Researcher: The target is a 2'-5' RNA ligase from Hymenobacteraceae.

Target sequence: MVAIVSLLDAQYSDKVNELIFSLEREFGLKGVQMTPYPHLTWLTVNDGSLHKLKATLGQAAGICCKFTIATTGLGVFPGEKPVLYIPVIRTVTVNDFHGQLHKAVGKVCQEIGPYYHPEVWMPHLSLALGDTTPEVVSKAILFLNRETYNWKTELDNITLLTKHDDLFLKDGVFPLVGDEVEDTIKLSSR

Starting minibinder: SPPYGFESSGFSGSGGGSAGGNSEEDKEYRALFNRVLKAQSAFLRSGGDPSTRKKLEALAEEQREKAKKSKSGYAKYYLEKYEYIKKLIKKFQ

Here is the predicted structure of the unmutated complex.
Amino acid sequence: MVAIVSLLDAQYSDKVNELIFSLEREFGLKGVQMTPYPHLTWLTVNDGSLHKLKATLGQAAGICCKFTIATTGLGVFPGEKPVLYIPVIRTVTVNDFHGQLHKAVGKVCQEIGPYYHPEVWMPHLSLALGDTTPEVVSKAILFLNRETYNWKTELDNITLLTKHDDLFLKDGVFPLVGDEVEDTIKLSSR
Amino acid sequence: SPPYGFESSGFSGSGGGSAGGNSEEDKEYRALFNRVLKAQSAFLRSGGDPSTRKKLEALAEEQREKAKKSKSGYAKYYLEKYEYIKKLIKKFQ
């Protein structure tokens, strides 16, 4: 499995990392650090050629402009190991970028993660996962419930993450440079 | 149905717990942890460049030394952070 993400800029990576590390300090929660870069996941892929995927992502990034995302609040995906996160708002720009990326990747991959389908995708910045319990997440929410997490930040990249033992690390960084090419007609050629 | 993180449910680490309250040891732990956080972030942003690597390695050794000296639950947290940092640095060789 590989993940197609955007990494946050330095300012907002530091903000998310401070929250993640505060949860480690207070509650021993460290599962989310399996991916050491704060990020927004666009989709996951379980098949296909890594070479073809990188070419597709490079082409998509080459024709896409940088854009702003907005966040708000705290959210939970329930279960035995709940996921605690900051929701990302599905603006028209976010929806269009995600939908076009999902379509482009679908031309070279057959097994896109089903949670990343445009009809069900819930964009988020993960704060805790993997080593959580419902009880610990409840305490973490109470601890974090002192801010609104109303943020606006610019995304400037598509990044491929691949698994190396128990870490997800960068395996390709594709800057969003569409405004530099003066080609804003489409997110991708397909 | 809501999505979940891609890091799969295969992670088996135990749930969290506090090592202690407002002791002098807690203050010392938080101060070192914050220094490690900044160094780790700089190391990752640079792609593991030698100067940020050297700084992060020095702080990792400080964590290891604190783990050896601690007689409380903080010893575990120091050691776990040390081992995570060593693993992270190794992947940028």

Modeller: All structures and binding effects here are computed predictions, not laboratory measurements.

Researcher: Would the swap L88A make the binder better or worse at binding?

Modeller: Far worse, by prediction. L88, on the binder's third helix, rests against target P36, and with alanine the binder cannot be placed reliably. A methyl group is probably too short to cover that proline.

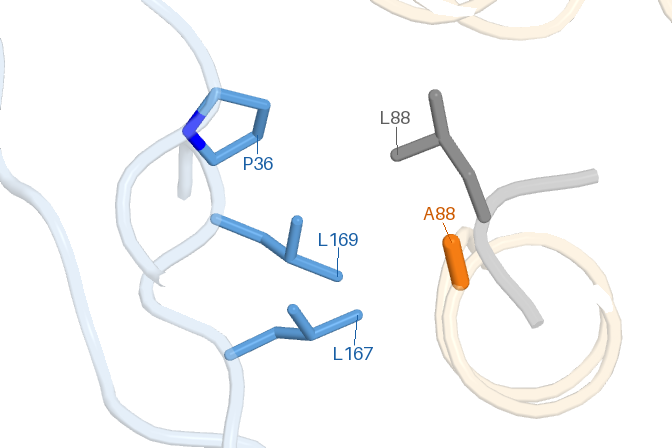
L88A near target P36, L167 and L169, with the old side chain gray, the new one orange and target residues blue. In every panel, a dashed line is a polar contact in that particular model; the description keeps to bonds found in a majority of the models.

Researcher: Does R30V tend to improve or spoil binding?

Modeller: It tends to spoil predicted binding. R30, on the binder's first helix, lies against the like-charged target R25 and forms a salt bridge with E26. Valine leaves the complex uncertain, perhaps because a short, nonpolar side chain can pair with neither charge.

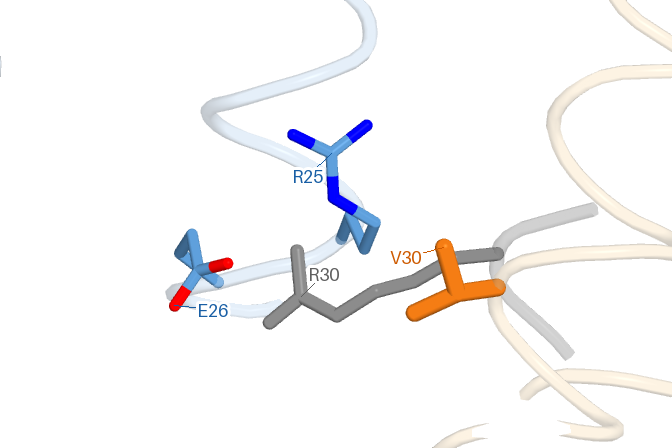
R30V beside target R25 and E26.

Researcher: True or false: S14Y+L88M would boost affinity.

Modeller: False; predicted affinity falls sharply, and no dependable complex emerges. The binder's loop residue S14 only grazed target D131, while L88 covered P36. The alanine trial makes losing leucine suspect, but the bulky tyrosine could also contribute.

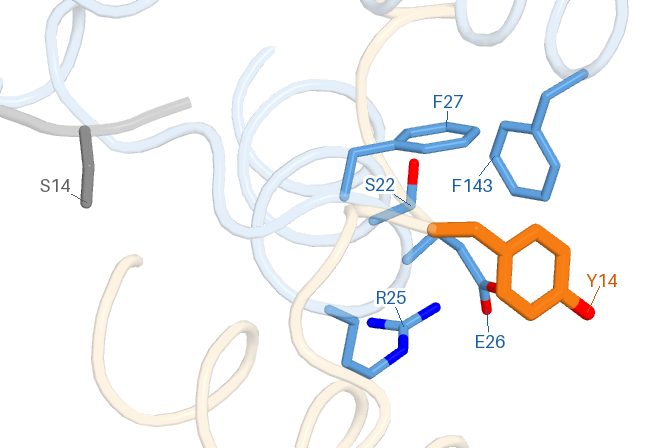
S14Y overlaid on the earlier pose, with target S22, R25, E26, F27 and F143.

Researcher: How does binding shift, if at all, with G13A?

Modeller: It hardly shifts in the prediction, so the starting design remains the current lead. Either residue in this binder loop just brushes target D131. Binder G17 gains a backbone hydrogen bond with target E26, while some packing on target Y115, G130 and R25 disappears.

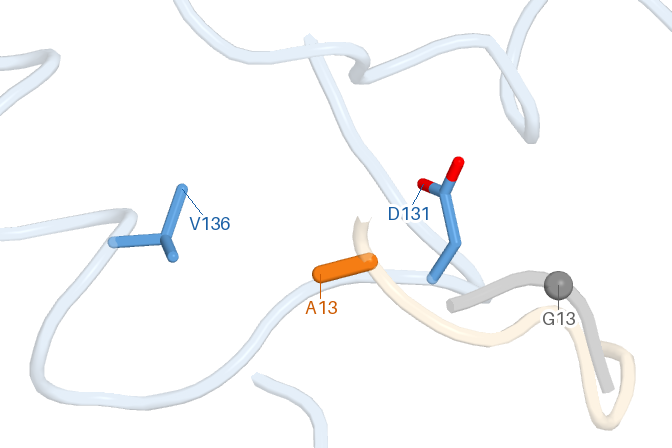
G13A near target D131 and V136, with the old binder overlaid on the new pose.

Researcher: Would G47D+Y77M make binding worse or better?

Modeller: Far better, as modelled, and this becomes the current lead. Binder G47 had no stable partner, whereas aspartate in that loop forms a salt bridge with target K170. On the third helix, binder Y77 skimmed target G28, and methionine skims E24 and R25. The new charge pair is a plausible cause, though this trial cannot separate the swaps.

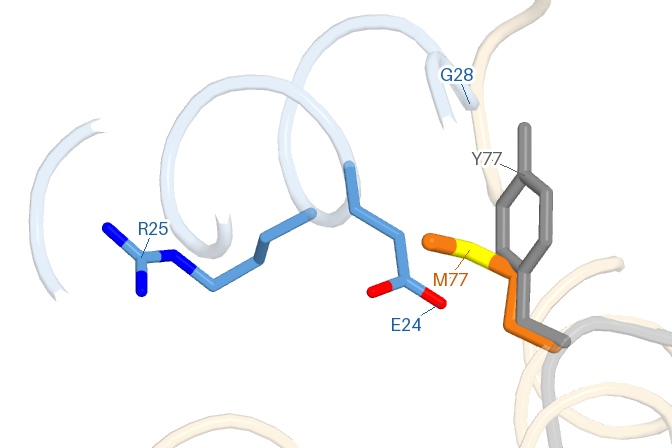
Y77M beside target E24, R25 and G28.

Researcher: Is D47M+K91S likely to improve that design or spoil it?

Modeller: It is predicted to spoil binding. Methionine gives up the bridge to target K170. Binder K91, on the third helix, lay against target H164 and L169 and paired with D165; serine scarcely reaches L169. Complementary charges along this target loop seem useful, although either swap could be responsible.

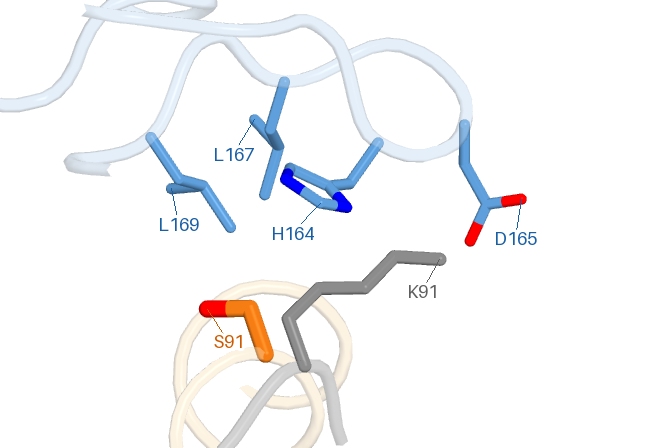
K91S with target H164, D165, L167 and L169.

Researcher: True or false: S14A+Q40R would raise affinity.

Modeller: False; computed affinity stays about level. Binder position 14 remains peripheral. On the first helix, arginine keeps Q40's contact with target F21 and adds packing and a hydrogen bond to the backbone of P36. Meanwhile, binder G15 and G16 lose backbone hydrogen bonds to target D131 and F27, possibly cancelling any gain.

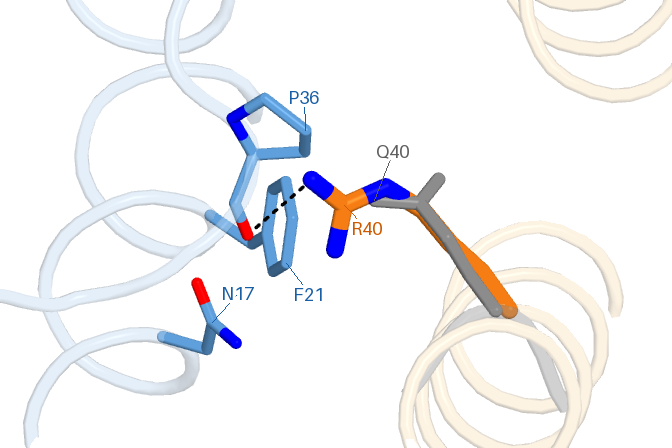
Q40R near target N17, F21 and P36.

Researcher: Which way, if any, does binding move with F6W+R30K?

Modeller: Predicted binding barely moves, though the binder repositions. Its loop residue F6 nestles among target M1, A3, H39, T41, T44 and F168; the larger tryptophan retains M1, A3 and F168. Lysine preserves R30's bridge to target E26. Both swaps conserve side-chain character, which may explain the tolerance.

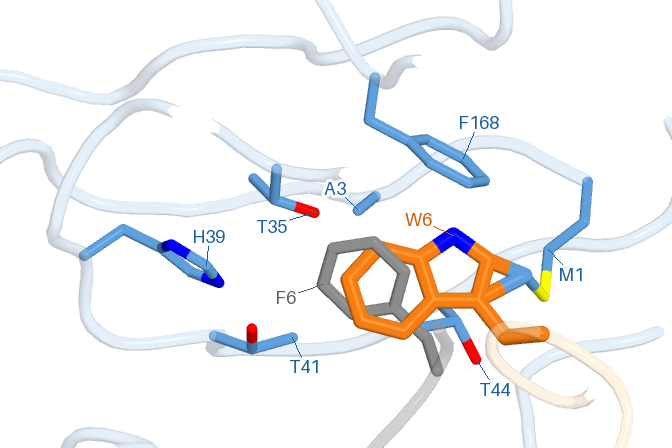
F6W among target M1, A3, T35, H39, T41, T44 and F168.

Researcher: Hypothetically, would F6K+D47K bind better or worse?

Modeller: Far worse, the prediction says, with no trustworthy placement. Replacing binder F6 would put a charge into a largely nonpolar pocket, and replacing D47 would turn attraction to target K170 into repulsion. Either could account for the drop.

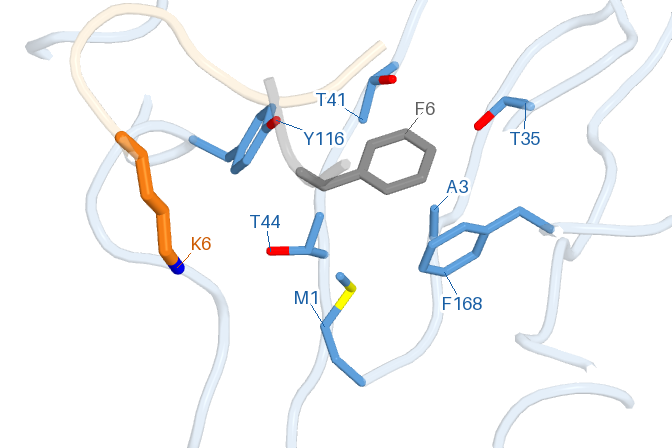
F6K overlaid on the earlier pose, with target M1, A3, T35, T41, T44, Y116 and F168.

Researcher: Does G13K+R30D tend to help or harm binding?

Modeller: It seems to do neither in the model. Lysine loses G13's faint contact with target G130 and D131. Aspartate trades R30's bridge to target E26 for one with R25, suggesting that either charge can find a partner here. The binder also shifts, shedding loop contacts with target T44, L129 and G130.

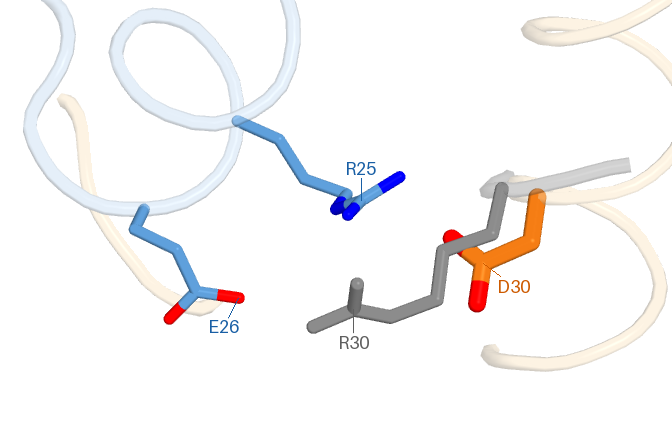
R30D beside target R25 and E26.

Researcher: True or false: R30D+Y84S would strengthen binding.

Modeller: False; expected affinity goes down. Binder D30 again pairs with target R25. Y84, on the binder's third helix, leaned on target Q33 and hydrogen-bonded to its backbone, but serine makes no lasting contact and the binder moves. Since R30D was tolerated alongside G13K, losing tyrosine is the likelier cause, though it is not isolated.

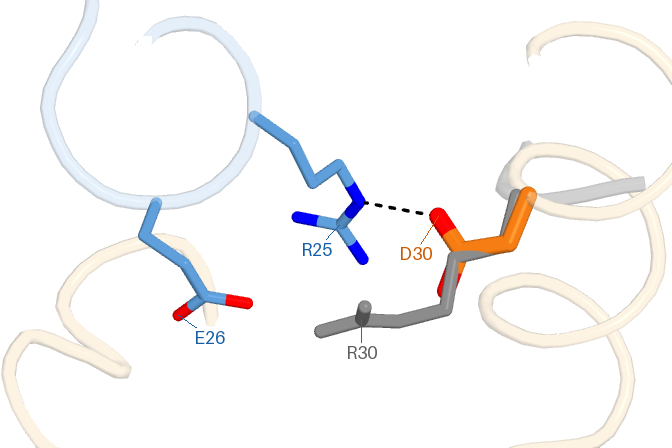
R30D with target R25 and E26.

Researcher: How does binding respond to L37M+E80D?

Modeller: It shifts upward in the prediction, so both swaps join the current lead. On the first helix, binder L37 touched target N17, E18 and F21, while methionine keeps only F21. On the third, aspartate retains E80's salt bridge to target K30. These contacts do not explain the gain.

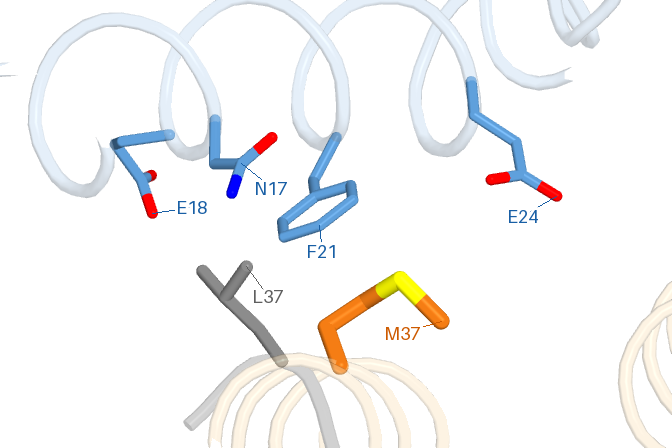
L37M near target N17, E18, F21 and E24.

Researcher: Would R30D+L44M leave that binder better or worse?

Modeller: Worse, as computed. Binder position 30 again switches its bridge from target E26 to R25. Methionine at 44, also on the first helix, sits against target P36 and Y37 just as leucine did. The contacts offer no clear cause, and neither swap can take the blame alone.

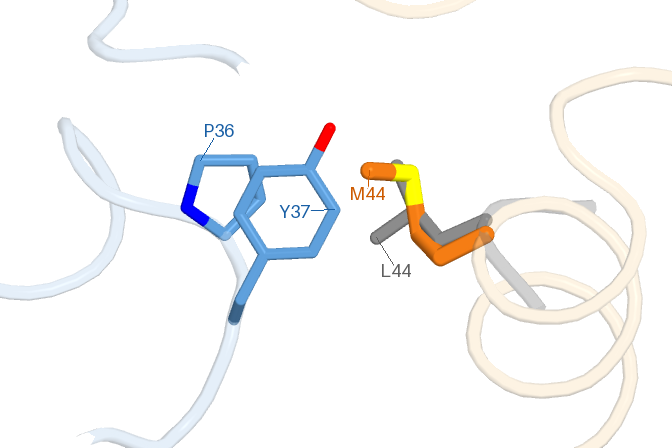
L44M beside target P36 and Y37.

Researcher: Should G15S improve binding or spoil it?

Modeller: Neither, by prediction. Glycine in this binder loop lightly touches target F27 and D131, and serine lightly touches L29 and D131. The added hydroxyl appears to find no useful partner.

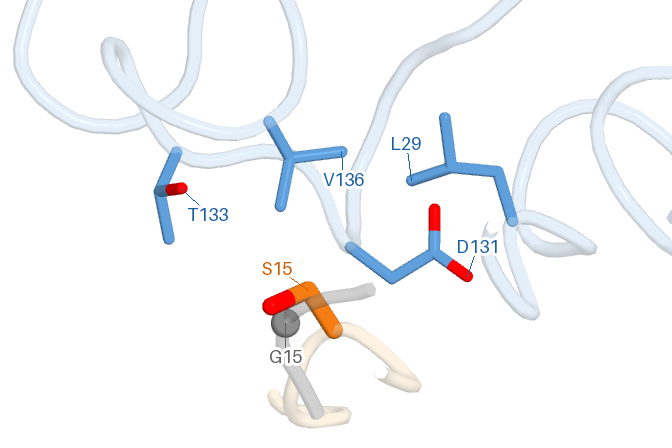
G15S near target L29, D131, T133 and V136.

Researcher: True or false: S12R+F33I would increase affinity.

Modeller: False; modelled affinity is roughly unchanged. The binder's loop residue S12 grazed target K81, and arginine finds no steady partner. On the first helix, isoleucine covers target F21, E24 and R25 as F33 did, so the aromatic ring seems dispensable.

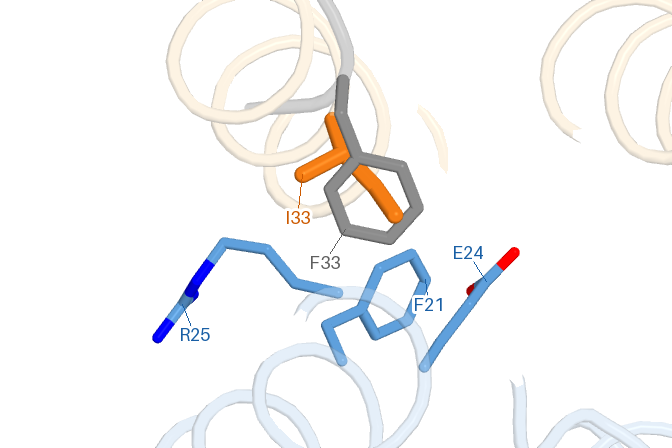
F33I with target F21, E24 and R25.

Researcher: How does binding shift, if at all, with F33E?

Modeller: It shifts strongly upward in the prediction, and the swap is kept. Glutamate still lies against target F21 and R25, and adds a salt bridge with R25 that neither phenylalanine nor isoleucine can make. Binder M37 also gains contact with target D14, N17 and E18. Together these apparently outweigh losing binder N34's hydrogen bond to target R25 and binder R45's bridge to target D14.

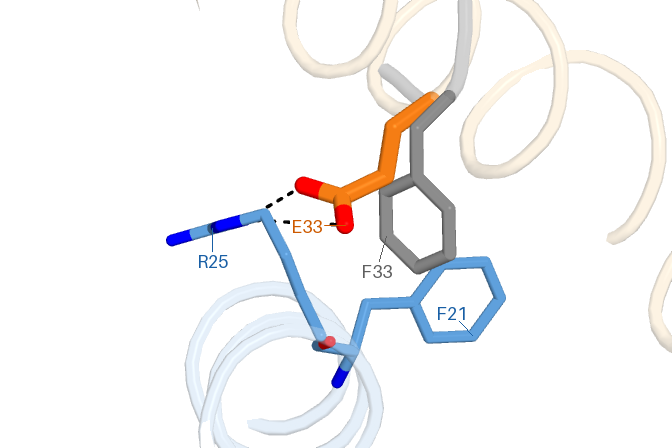
F33E beside target F21 and R25, with the old binder overlaid on the new pose.

Researcher: Which design ranks highest overall?

Modeller: The one carrying F33E+L37M+G47D+Y77M+E80D. It is predicted to bind far better than the start, with a confidently modelled interface.

Its sequence: SPPYGFESSGFSGSGGGSAGGNSEEDKEYRALENRVMKAQSAFLRSDGDPSTRKKLEALAEEQREKAKKSKSGYAKMYLDKYEYIKKLIKKFQ

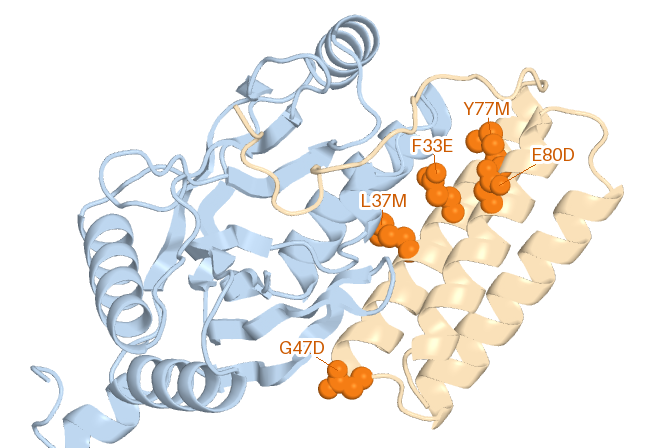
The final complex, with the target pale blue, the binder pale orange and side chains differing from the start as orange spheres.

Researcher: What does this target want from a binder?

Modeller: The predictions favor acidic residues facing its exposed positive charges. Binder E33 against target R25 is the clearest case, with D47 against target K170 supported by paired swaps. Binder D80 meets target K30, while binder K91 supplies the opposite charge for target D165. Binder position 30 seems to need a charge, with arginine a safer choice than aspartate.

They also favor keeping substantial side chains at the packing sites: binder L88 and L44 on target P36, binder Y84 on target Q33, and an aromatic at binder position 6 in the pocket around target M1, A3 and F168. Binder M37 on target F21 is favored in company with D80.

Swaps at binder loop positions 12 to 15 show no predicted benefit. Avoid alanine at 88 and valine at 30, and, on evidence from paired swaps, be wary of lysine at 6 or 47 and serine at 84 or 91.